# A nanobody against a flavobacterial Rieske domain protein

The target is a Rieske domain-containing protein from Flavobacteriia, and the sequence used here may be just one domain of it. The site is made mostly of loops, with a few strand and helix residues alongside. Every structure and every effect on binding described here is predicted by computation, not measured.

Target sequence: MIKKTACLLLFSLLLNCSDTTNLANCIRSFNVSVVTDLNNPSLINAQTPGGFAELAGGNKGILLFNKNGTDFVAFDRFCPSNDCTTPMIFENRLLKCSCDDGTYSVDFGGAPQKDGFDCPAIEYRVTKNGSSIRISNF

Starting nanobody (VHH): QVQLVESGGGLVQAGGSLRLSCAASGSTSNILRMGWYRQAPGKQRDFLAVITRKGTAYYADSVKGRFTISRDNAKNTAYLQMNSLKVEDTAVYYCAAQLSEDDPLLYWGQGTQVTVSS

Computed backbone of the complex, before any changes:
Amino acid sequence: MIKKTACLLLFSLLLNCSDTTNLANCIRSFNVSVVTDLNNPSLINAQTPGGFAELAGGNKGILLFNKNGTDFVAFDRFCPSNDCTTPMIFENRLLKCSCDDGTYSVDFGGAPQKDGFDCPAIEYRVTKNGSSIRISNF
Amino acid sequence: QVQLVESGGGLVQAGGSLRLSCAASGSTSNILRMGWYRQAPGKQRDFLAVITRKGTAYYADSVKGRFTISRDNAKNTAYLQMNSLKVEDTAVYYCAAQLSEDDPLLYWGQGTQVTVSS
Repeated sequence: MIKKTACLLLFSLLLNCSDTTNLANCIRSFNVSVVTDLNNPSLINAQTPGGFAELAGGNKGILLFNKNGTDFVAFDRFCPSNDCTTPMIFENRLLKCSCDDGTYSVDFGGAPQKDGFDCPAIEYRVTKNGSSIRISNF
Repeated sequence: QVQLVESGGGLVQAGGSLRLSCAASGSTSNILRMGWYRQAPGKQRDFLAVITRKGTAYYADSVKGRFTISRDNAKNTAYLQMNSLKVEDTAVYYCAAQLSEDDPLLYWGQGTQVTVSS
């Protein structure tokens, strides 16, 4: 145990990765409640199946993804390995970190796509009432 | 190219259990993720669970604690153990697989019906 710490000092280590191997240690978002409306011009690209919008809120912003024209999922753009200050980009139904190889599937609940990544993207609940959208985790 | 075949669906009373299987055939050496979705009548297809090649599982909140996903890599088969079934779990259950880390394309089975009676 002490050897691993000493190795970190001497070699700054090959093993100096973000340690996300325990799912209980994954970063959780603080309480989030964002209310918006599909008629907002900033959401125009989220009105079609497969479209999305990026909203303020959460840790590093929120991706709102339109699954099928009427149903949505939402994810924080925070890189789950906690090694990036830049929000994830969204491409081909994947959230992608810019400073590591982490990619996360919006089809699989934010699950990481590559070995060596354990924590999922933070998902928010989306509720819709008419054109009104509420994104929350409480 | 991969083909997925679900089995184990059927009729069960509320509170009961079922175990679904999804056997993969074809180009199966590189299946990275296997997962389960369901689609109730008049509703969208909803994510339930996914399991990585190494066995790490991720669940939708709606089924945590009741459903368990597992996989047997030697058999290229994923399983969904469903316990404490409710009438609301009535749906067609679909298996999905992902083969490539860089392409989110999912391969789908044809589905198996699960009906939970009160």

Numbering is sequential along each chain and follows no antibody scheme. In the starting model, target Phe108 is surrounded by binder Arg33, Tyr37, Phe47, Val50, Ala96, Gln98 and Leu106, which come from the framework and all three complementarity-determining regions (CDRs). Each mutant is made from the running best and compared with it, beginning with this starting design.

1. Gly35→Ser in CDR1 comes with Pro104→Ser in CDR3. The glycine only grazes target Phe108, while the proline rests against target Asn92 and Arg93. The mutant is predicted to bind worse and is set aside. It yields no reliable model of the complex, so its contacts are unknown. A hydroxyl near the phenyl ring or a loop loosened by losing proline could be responsible.

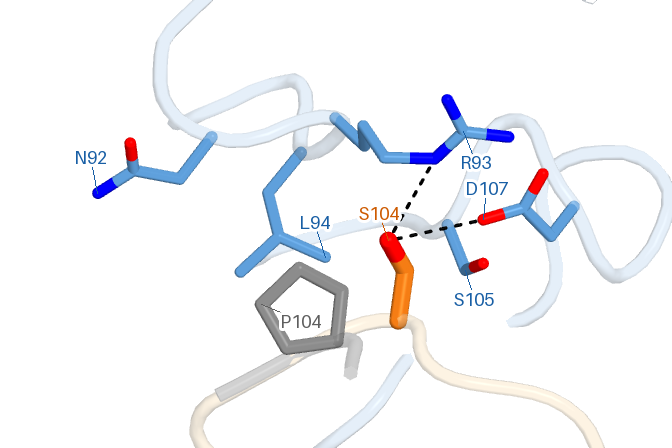
Binder Pro104→Ser, with the old side chain in gray, the new one in orange, and target Asn92, Arg93, Leu94, Ser105 and Asp107 in blue. These views use one predicted model apiece and draw its polar contacts as dashes; only those that persist from model to model count as bonds in the text.

2. Gly35→Thr and Val50→Thr alter two neighbors of target Phe108, with the CDR2 valine lying directly against it. Together they are expected to reduce affinity sharply, and neither is kept. The binder cannot be placed with confidence, but two new hydroxyls would plausibly suit a nonpolar ring poorly.

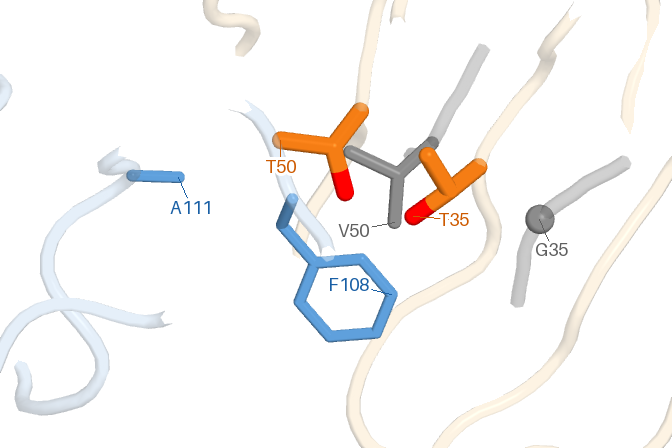
Binder Val50→Thr and Gly35→Thr with target Phe108 and Ala111.

3. Thr56→Ser changes a CDR2 residue with no steady target contact, and Ala96→Phe enlarges a CDR3 residue that touches target Phe108. Predicted binding is worse, so the running best stands. No dependable pose emerges, though one may infer that a phenyl ring is too large for the space a methyl group occupied.

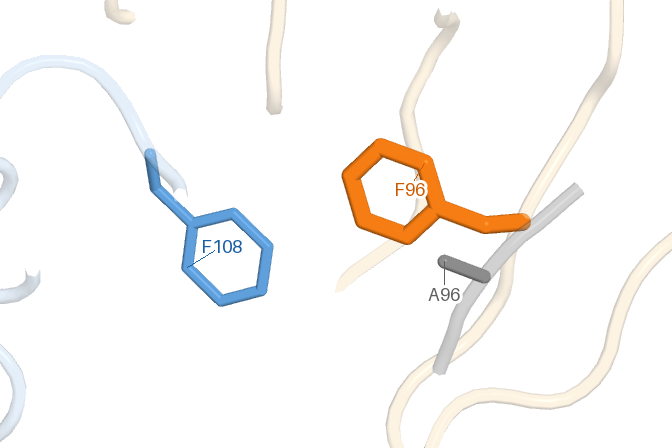
Binder Ala96→Phe with target Phe108.

4. Gly35→Ser, at the edge of target Phe108, is now paired with Asp102→Lys, which reverses the charge of a CDR3 residue lacking a stable target partner. This mutant is predicted to bind far worse and is dropped. Its geometry is uncertain. The loss exceeds that of mutant 1, which shares Ser35, suggesting that Lys102 is harder to tolerate than Ser104 in that setting.

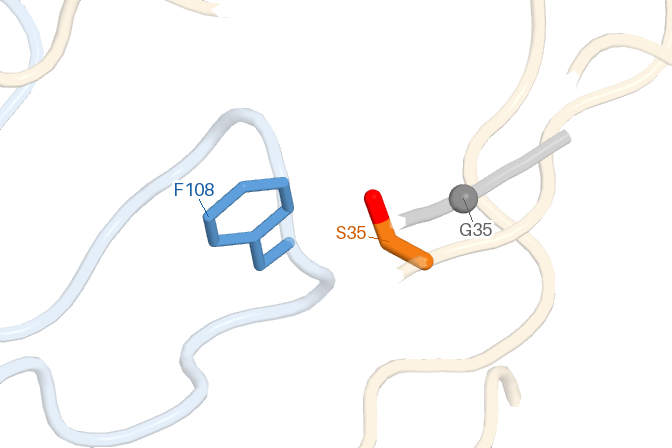
Binder Gly35→Ser with target Phe108.

5. Arg33→Ile in CDR1 accompanies Leu106→Tyr in CDR3. The arginine lies against target Phe108 and Gln113 and hydrogen-bonds to the backbone of Pro112 and Gln113, while the leucine contacts target Asp107 and Phe108. The pair is expected to reduce affinity greatly and is discarded. There is no trustworthy structure to inspect. Isoleucine cannot make arginine's side-chain hydrogen bonds, and tyrosine may crowd the site, but the two effects cannot be separated.

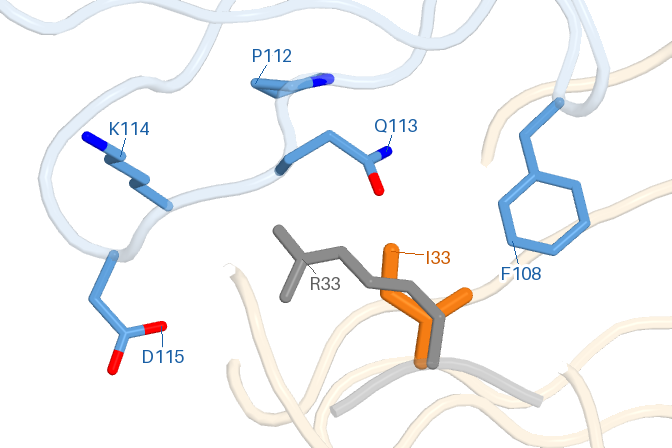
Binder Arg33→Ile with target Phe108, Pro112, Gln113, Lys114 and Asp115.

6. Gly35→Ile puts a branched hydrocarbon where glycine brushes target Phe108, and Thr56→Ser trims a residue with no regular contact. The mutant is predicted to bind much worse, leaving the running best unchanged. Its placement is unresolved. Serine, threonine and isoleucine at position 35 have all appeared in losing mutants, so lack of room is a likelier common cause than polarity, although none was tested alone.

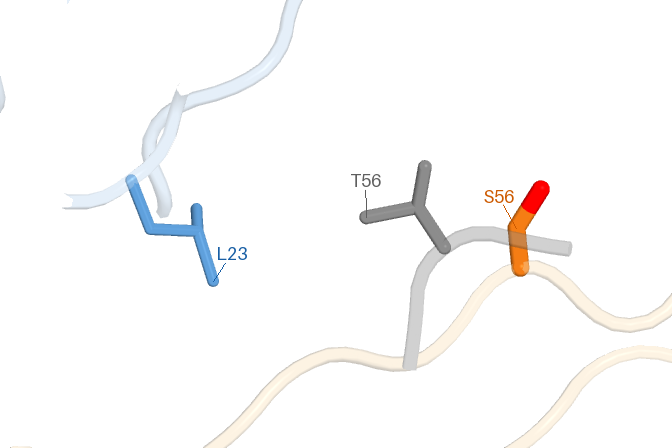
Binder Thr56→Ser with target Leu23.

7. Ala57→Val enlarges a CDR2 residue in slight contact with target Leu23, and Asp102→Thr removes a charge that has no steady partner on the target. These mutations are expected to reduce affinity and are not retained. The model gives no clear pose, and the sparse original contacts do not explain the result.

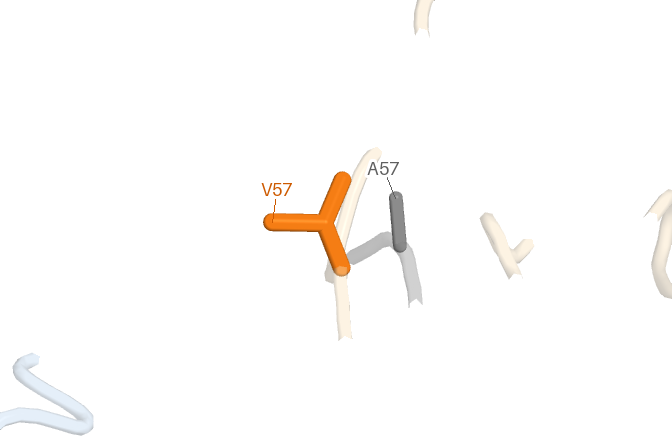
Binder Ala57→Val, with no target residue close enough to be drawn.

8. Glu101→Ser and Pro104→Ser both fall in CDR3, where the glutamate leans on target Lys114 and the proline on target Asn92 and Arg93. Binding is predicted to be worse, and the mutant is left behind. Its contacts cannot be assigned reliably. Two serines probably offer less contact surface and make the loop more flexible.

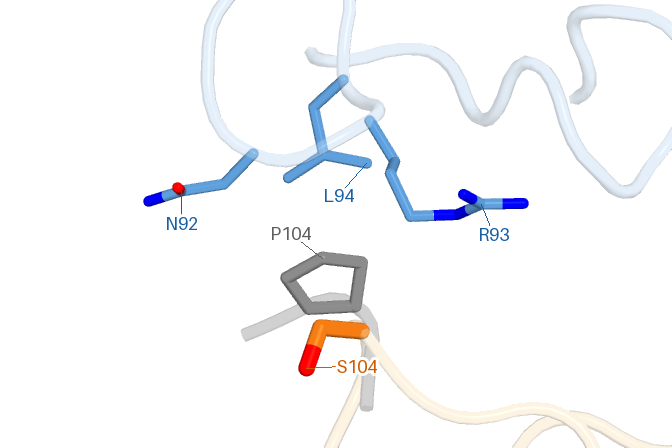
Binder Pro104→Ser with target Asn92, Arg93 and Leu94.

9. Tyr58→His is combined with Pro104→Tyr. The CDR2 tyrosine covers target Ala111, Pro112 and Pro120 and hydrogen-bonds to the backbone of Asp118, while the binder's proline meets target Asn92 and Arg93. The combination is expected to reduce affinity and is not adopted. Without a credible pose, we can only suggest that the smaller, more polar histidine covers the nonpolar patch less well, or that CDR3 misses its proline.

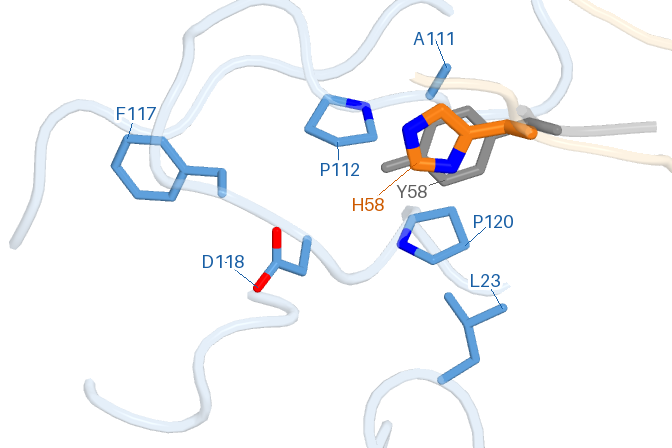
Binder Tyr58→His with target Leu23, Ala111, Pro112, Phe117, Asp118 and Pro120.

10. Arg33→Val and Tyr58→Ile replace two residues that hydrogen-bond to the target backbone, the first at Pro112 and Gln113 and the second at Asp118. The mutant is predicted to bind about as well as the running best, which stays in place. The binder shifts, setting Val33 against target Phe108 and Ile58 against target Gly109, Ala111 and Pro120. Binder Gln44 gains contact with target Asn68, and binder Val50 with target Ala111, while binder Asp46 approaches the like charge of target Asp71. New packing may offset the lost hydrogen bonds, which appear dispensable in this pose.

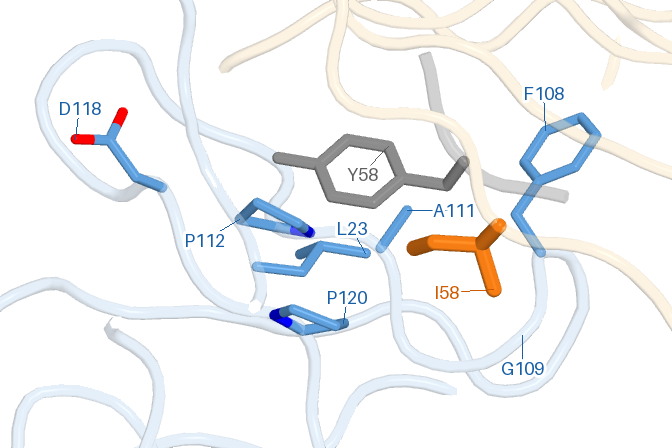
Binder Tyr58→Ile with target residues including Gly109, Ala111, Pro112, Asp118 and Pro120.

11. Thr56→Phe and Pro104→Tyr introduce two aromatic rings, one at a position without steady contact and one beside target Asn92 and Arg93. The mutant is predicted to bind worse and is rejected. Its arrangement on the target is uncertain. All four mutants lacking Pro104 have lost ground, consistent with proline shaping CDR3, though each carries a second mutation.

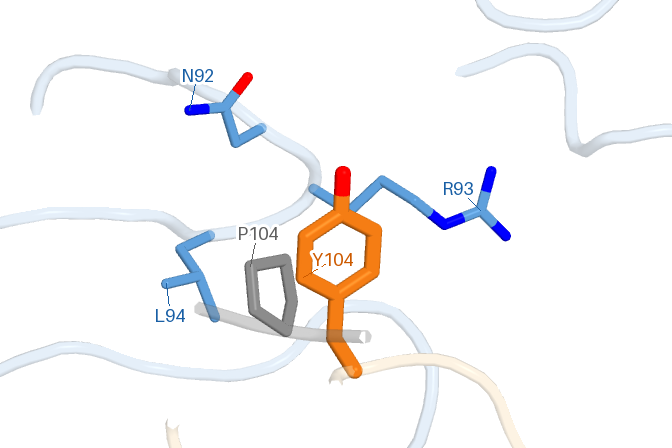
Binder Pro104→Tyr with target Asn92, Arg93 and Leu94.

12. Arg33→Lys and Asp102→Glu both conserve charge. The arginine engages target Phe108, Pro112 and Gln113, whereas the aspartate has no consistent contact. The pair is expected to enhance affinity greatly, and this mutant becomes the running best. Lys33 still touches target Phe108 and bonds to the Pro112 backbone, but its hydrogen bond to Gln113 now goes to the side chain. Glu102 just reaches target Asn92, and the backbone of binder Glu101 gains a hydrogen bond to target Gln113. A slimmer residue 33 and a longer residue 102 may let the loops settle around that glutamine, but neither can be credited alone.

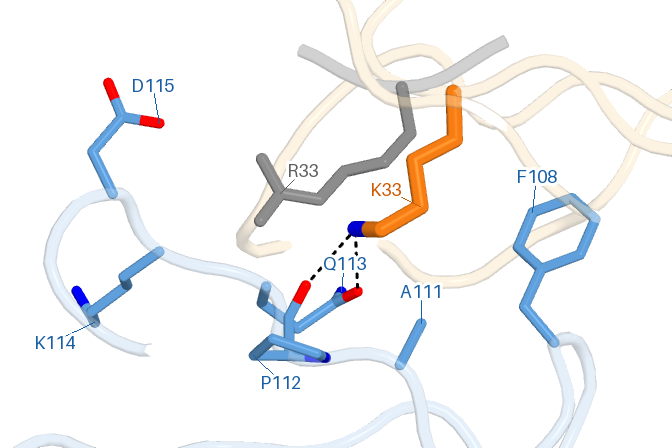
Binder Arg33→Lys with target residues including Phe108, Pro112 and Gln113.

13. Lys33→Leu comes with Ser100→Thr in CDR3. The lysine touches target Phe108 and hydrogen-bonds to Pro112 and Gln113, while the serine only skims Gln113. This mutant is predicted to bind far better, and both mutations join Glu102 in the running best. Leu33 nestles against target Phe108 and Gln113, and Thr100 remains in marginal contact. Binder Leu32 now meets target Gln113, binder Lys54 rests on target Asp115 as it did at the start, and binder Gln98 gains a hydrogen bond to target Ser105. The binder loses the Glu101 backbone bond and the contact of Pro104 with target Arg93. Leucine plausibly fits beside the ring without the cost of burying a charge, though threonine may also contribute.

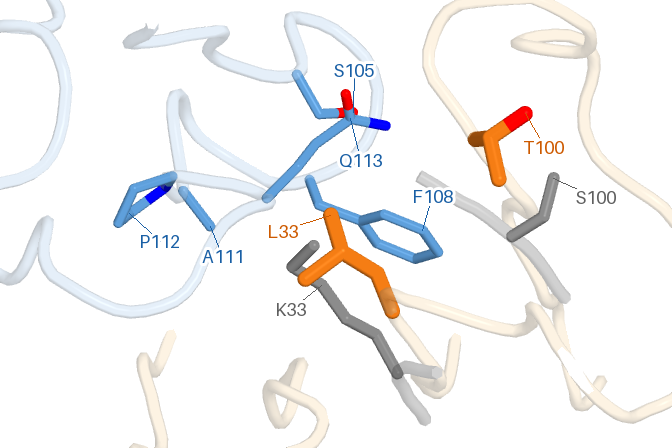
Binder Lys33→Leu and Ser100→Thr with target Ser105, Phe108, Ala111, Pro112 and Gln113.

14. Leu32→Phe enlarges a CDR1 residue lying on target Gln113, and Lys54→Arg changes the CDR2 partner of target Asp115. They are expected to reduce affinity steeply, and neither is carried forward. Phe32 keeps its contact, and Arg54 even adds a salt bridge to Asp115. However, binder Leu33 loses its packing with target Gln113, and binder Gln98 loses its hydrogen bonds to target Ser105 and Gln113. The new ion pair apparently cannot repay this disturbance at the center of the interface.

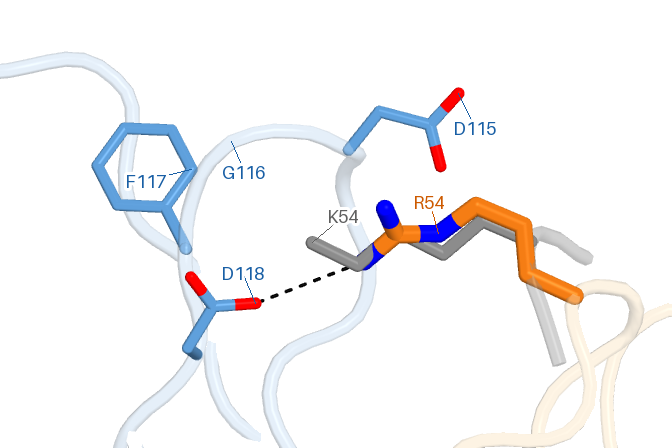
Binder Lys54→Arg with target Asp115, Gly116, Phe117 and Asp118.

15. Gln98→Arg is paired with the reversion Thr100→Ser. The glutamine touches target Phe108 and hydrogen-bonds to Ser105 and Gln113, and the threonine grazes Gln113. The mutant is predicted to bind worse, so the running best holds. Arg98 instead bonds to the backbone of target Asn92 and lies against Leu94, which binder Pro104 no longer contacts. Ser100 has no steady partner, and binder Glu101 gains a hydrogen bond to target Thr103. Arginine may be too long for glutamine's niche, and the new contacts seem not to compensate.

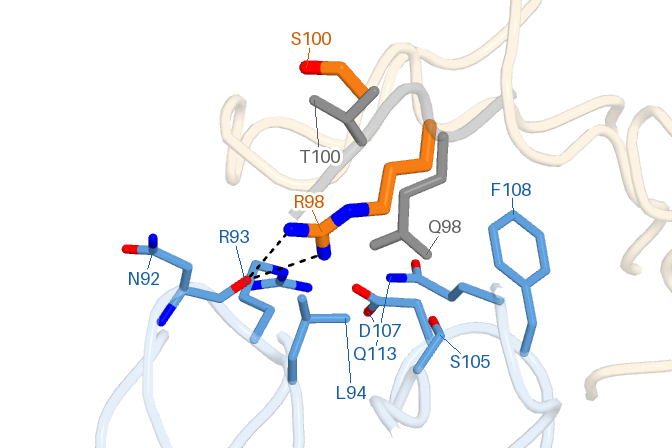
Binder Gln98→Arg and Thr100→Ser with target residues including Asn92, Leu94, Ser105, Phe108 and Gln113.

The best design overall is mutant 13, which differs from the start by Arg33→Leu, Ser100→Thr and Asp102→Glu. It is predicted to bind far better than the starting nanobody, and its interface is modelled with confidence.

Final nanobody: QVQLVESGGGLVQAGGSLRLSCAASGSTSNILLMGWYRQAPGKQRDFLAVITRKGTAYYADSVKGRFTISRDNAKNTAYLQMNSLKVEDTAVYYCAAQLTEEDPLLYWGQGTQVTVSS

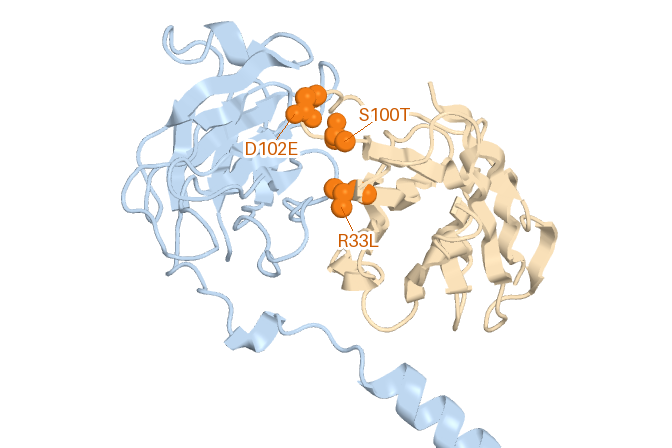
The whole final complex, with the target in pale blue, the binder in pale orange, and the side chains that differ from the start as orange spheres.

Against this target, the predictions favor a snug, largely nonpolar enclosure for target Phe108, built from binder Leu33, Tyr37, Phe47, Val50, Ala96 and Leu106. Beside it, target Gln113 is best served by the binder's leucines at 32 and 33 and by Gln98, a neutral polar side chain that hydrogen-bonds to both it and target Ser105. Farther out, the favored design lays the aromatic Tyr58 over target Ala111, Pro112 and Pro120, sets Lys54 against target Asp115, and uses Glu101 for salt bridges to target Lys96 and Lys114. It also keeps glycine at 35, an acid at 102 and proline at 104.

Because the mutations came in pairs, advice on single positions is tentative. The predictions argue against added bulk at binder positions 35, 96 and 106, new hydroxyls around target Phe108, and loss of Pro104 or the negative charge at 102. They also disfavor gaining outer contacts at the expense of the hydrogen bonds made by binder Gln98.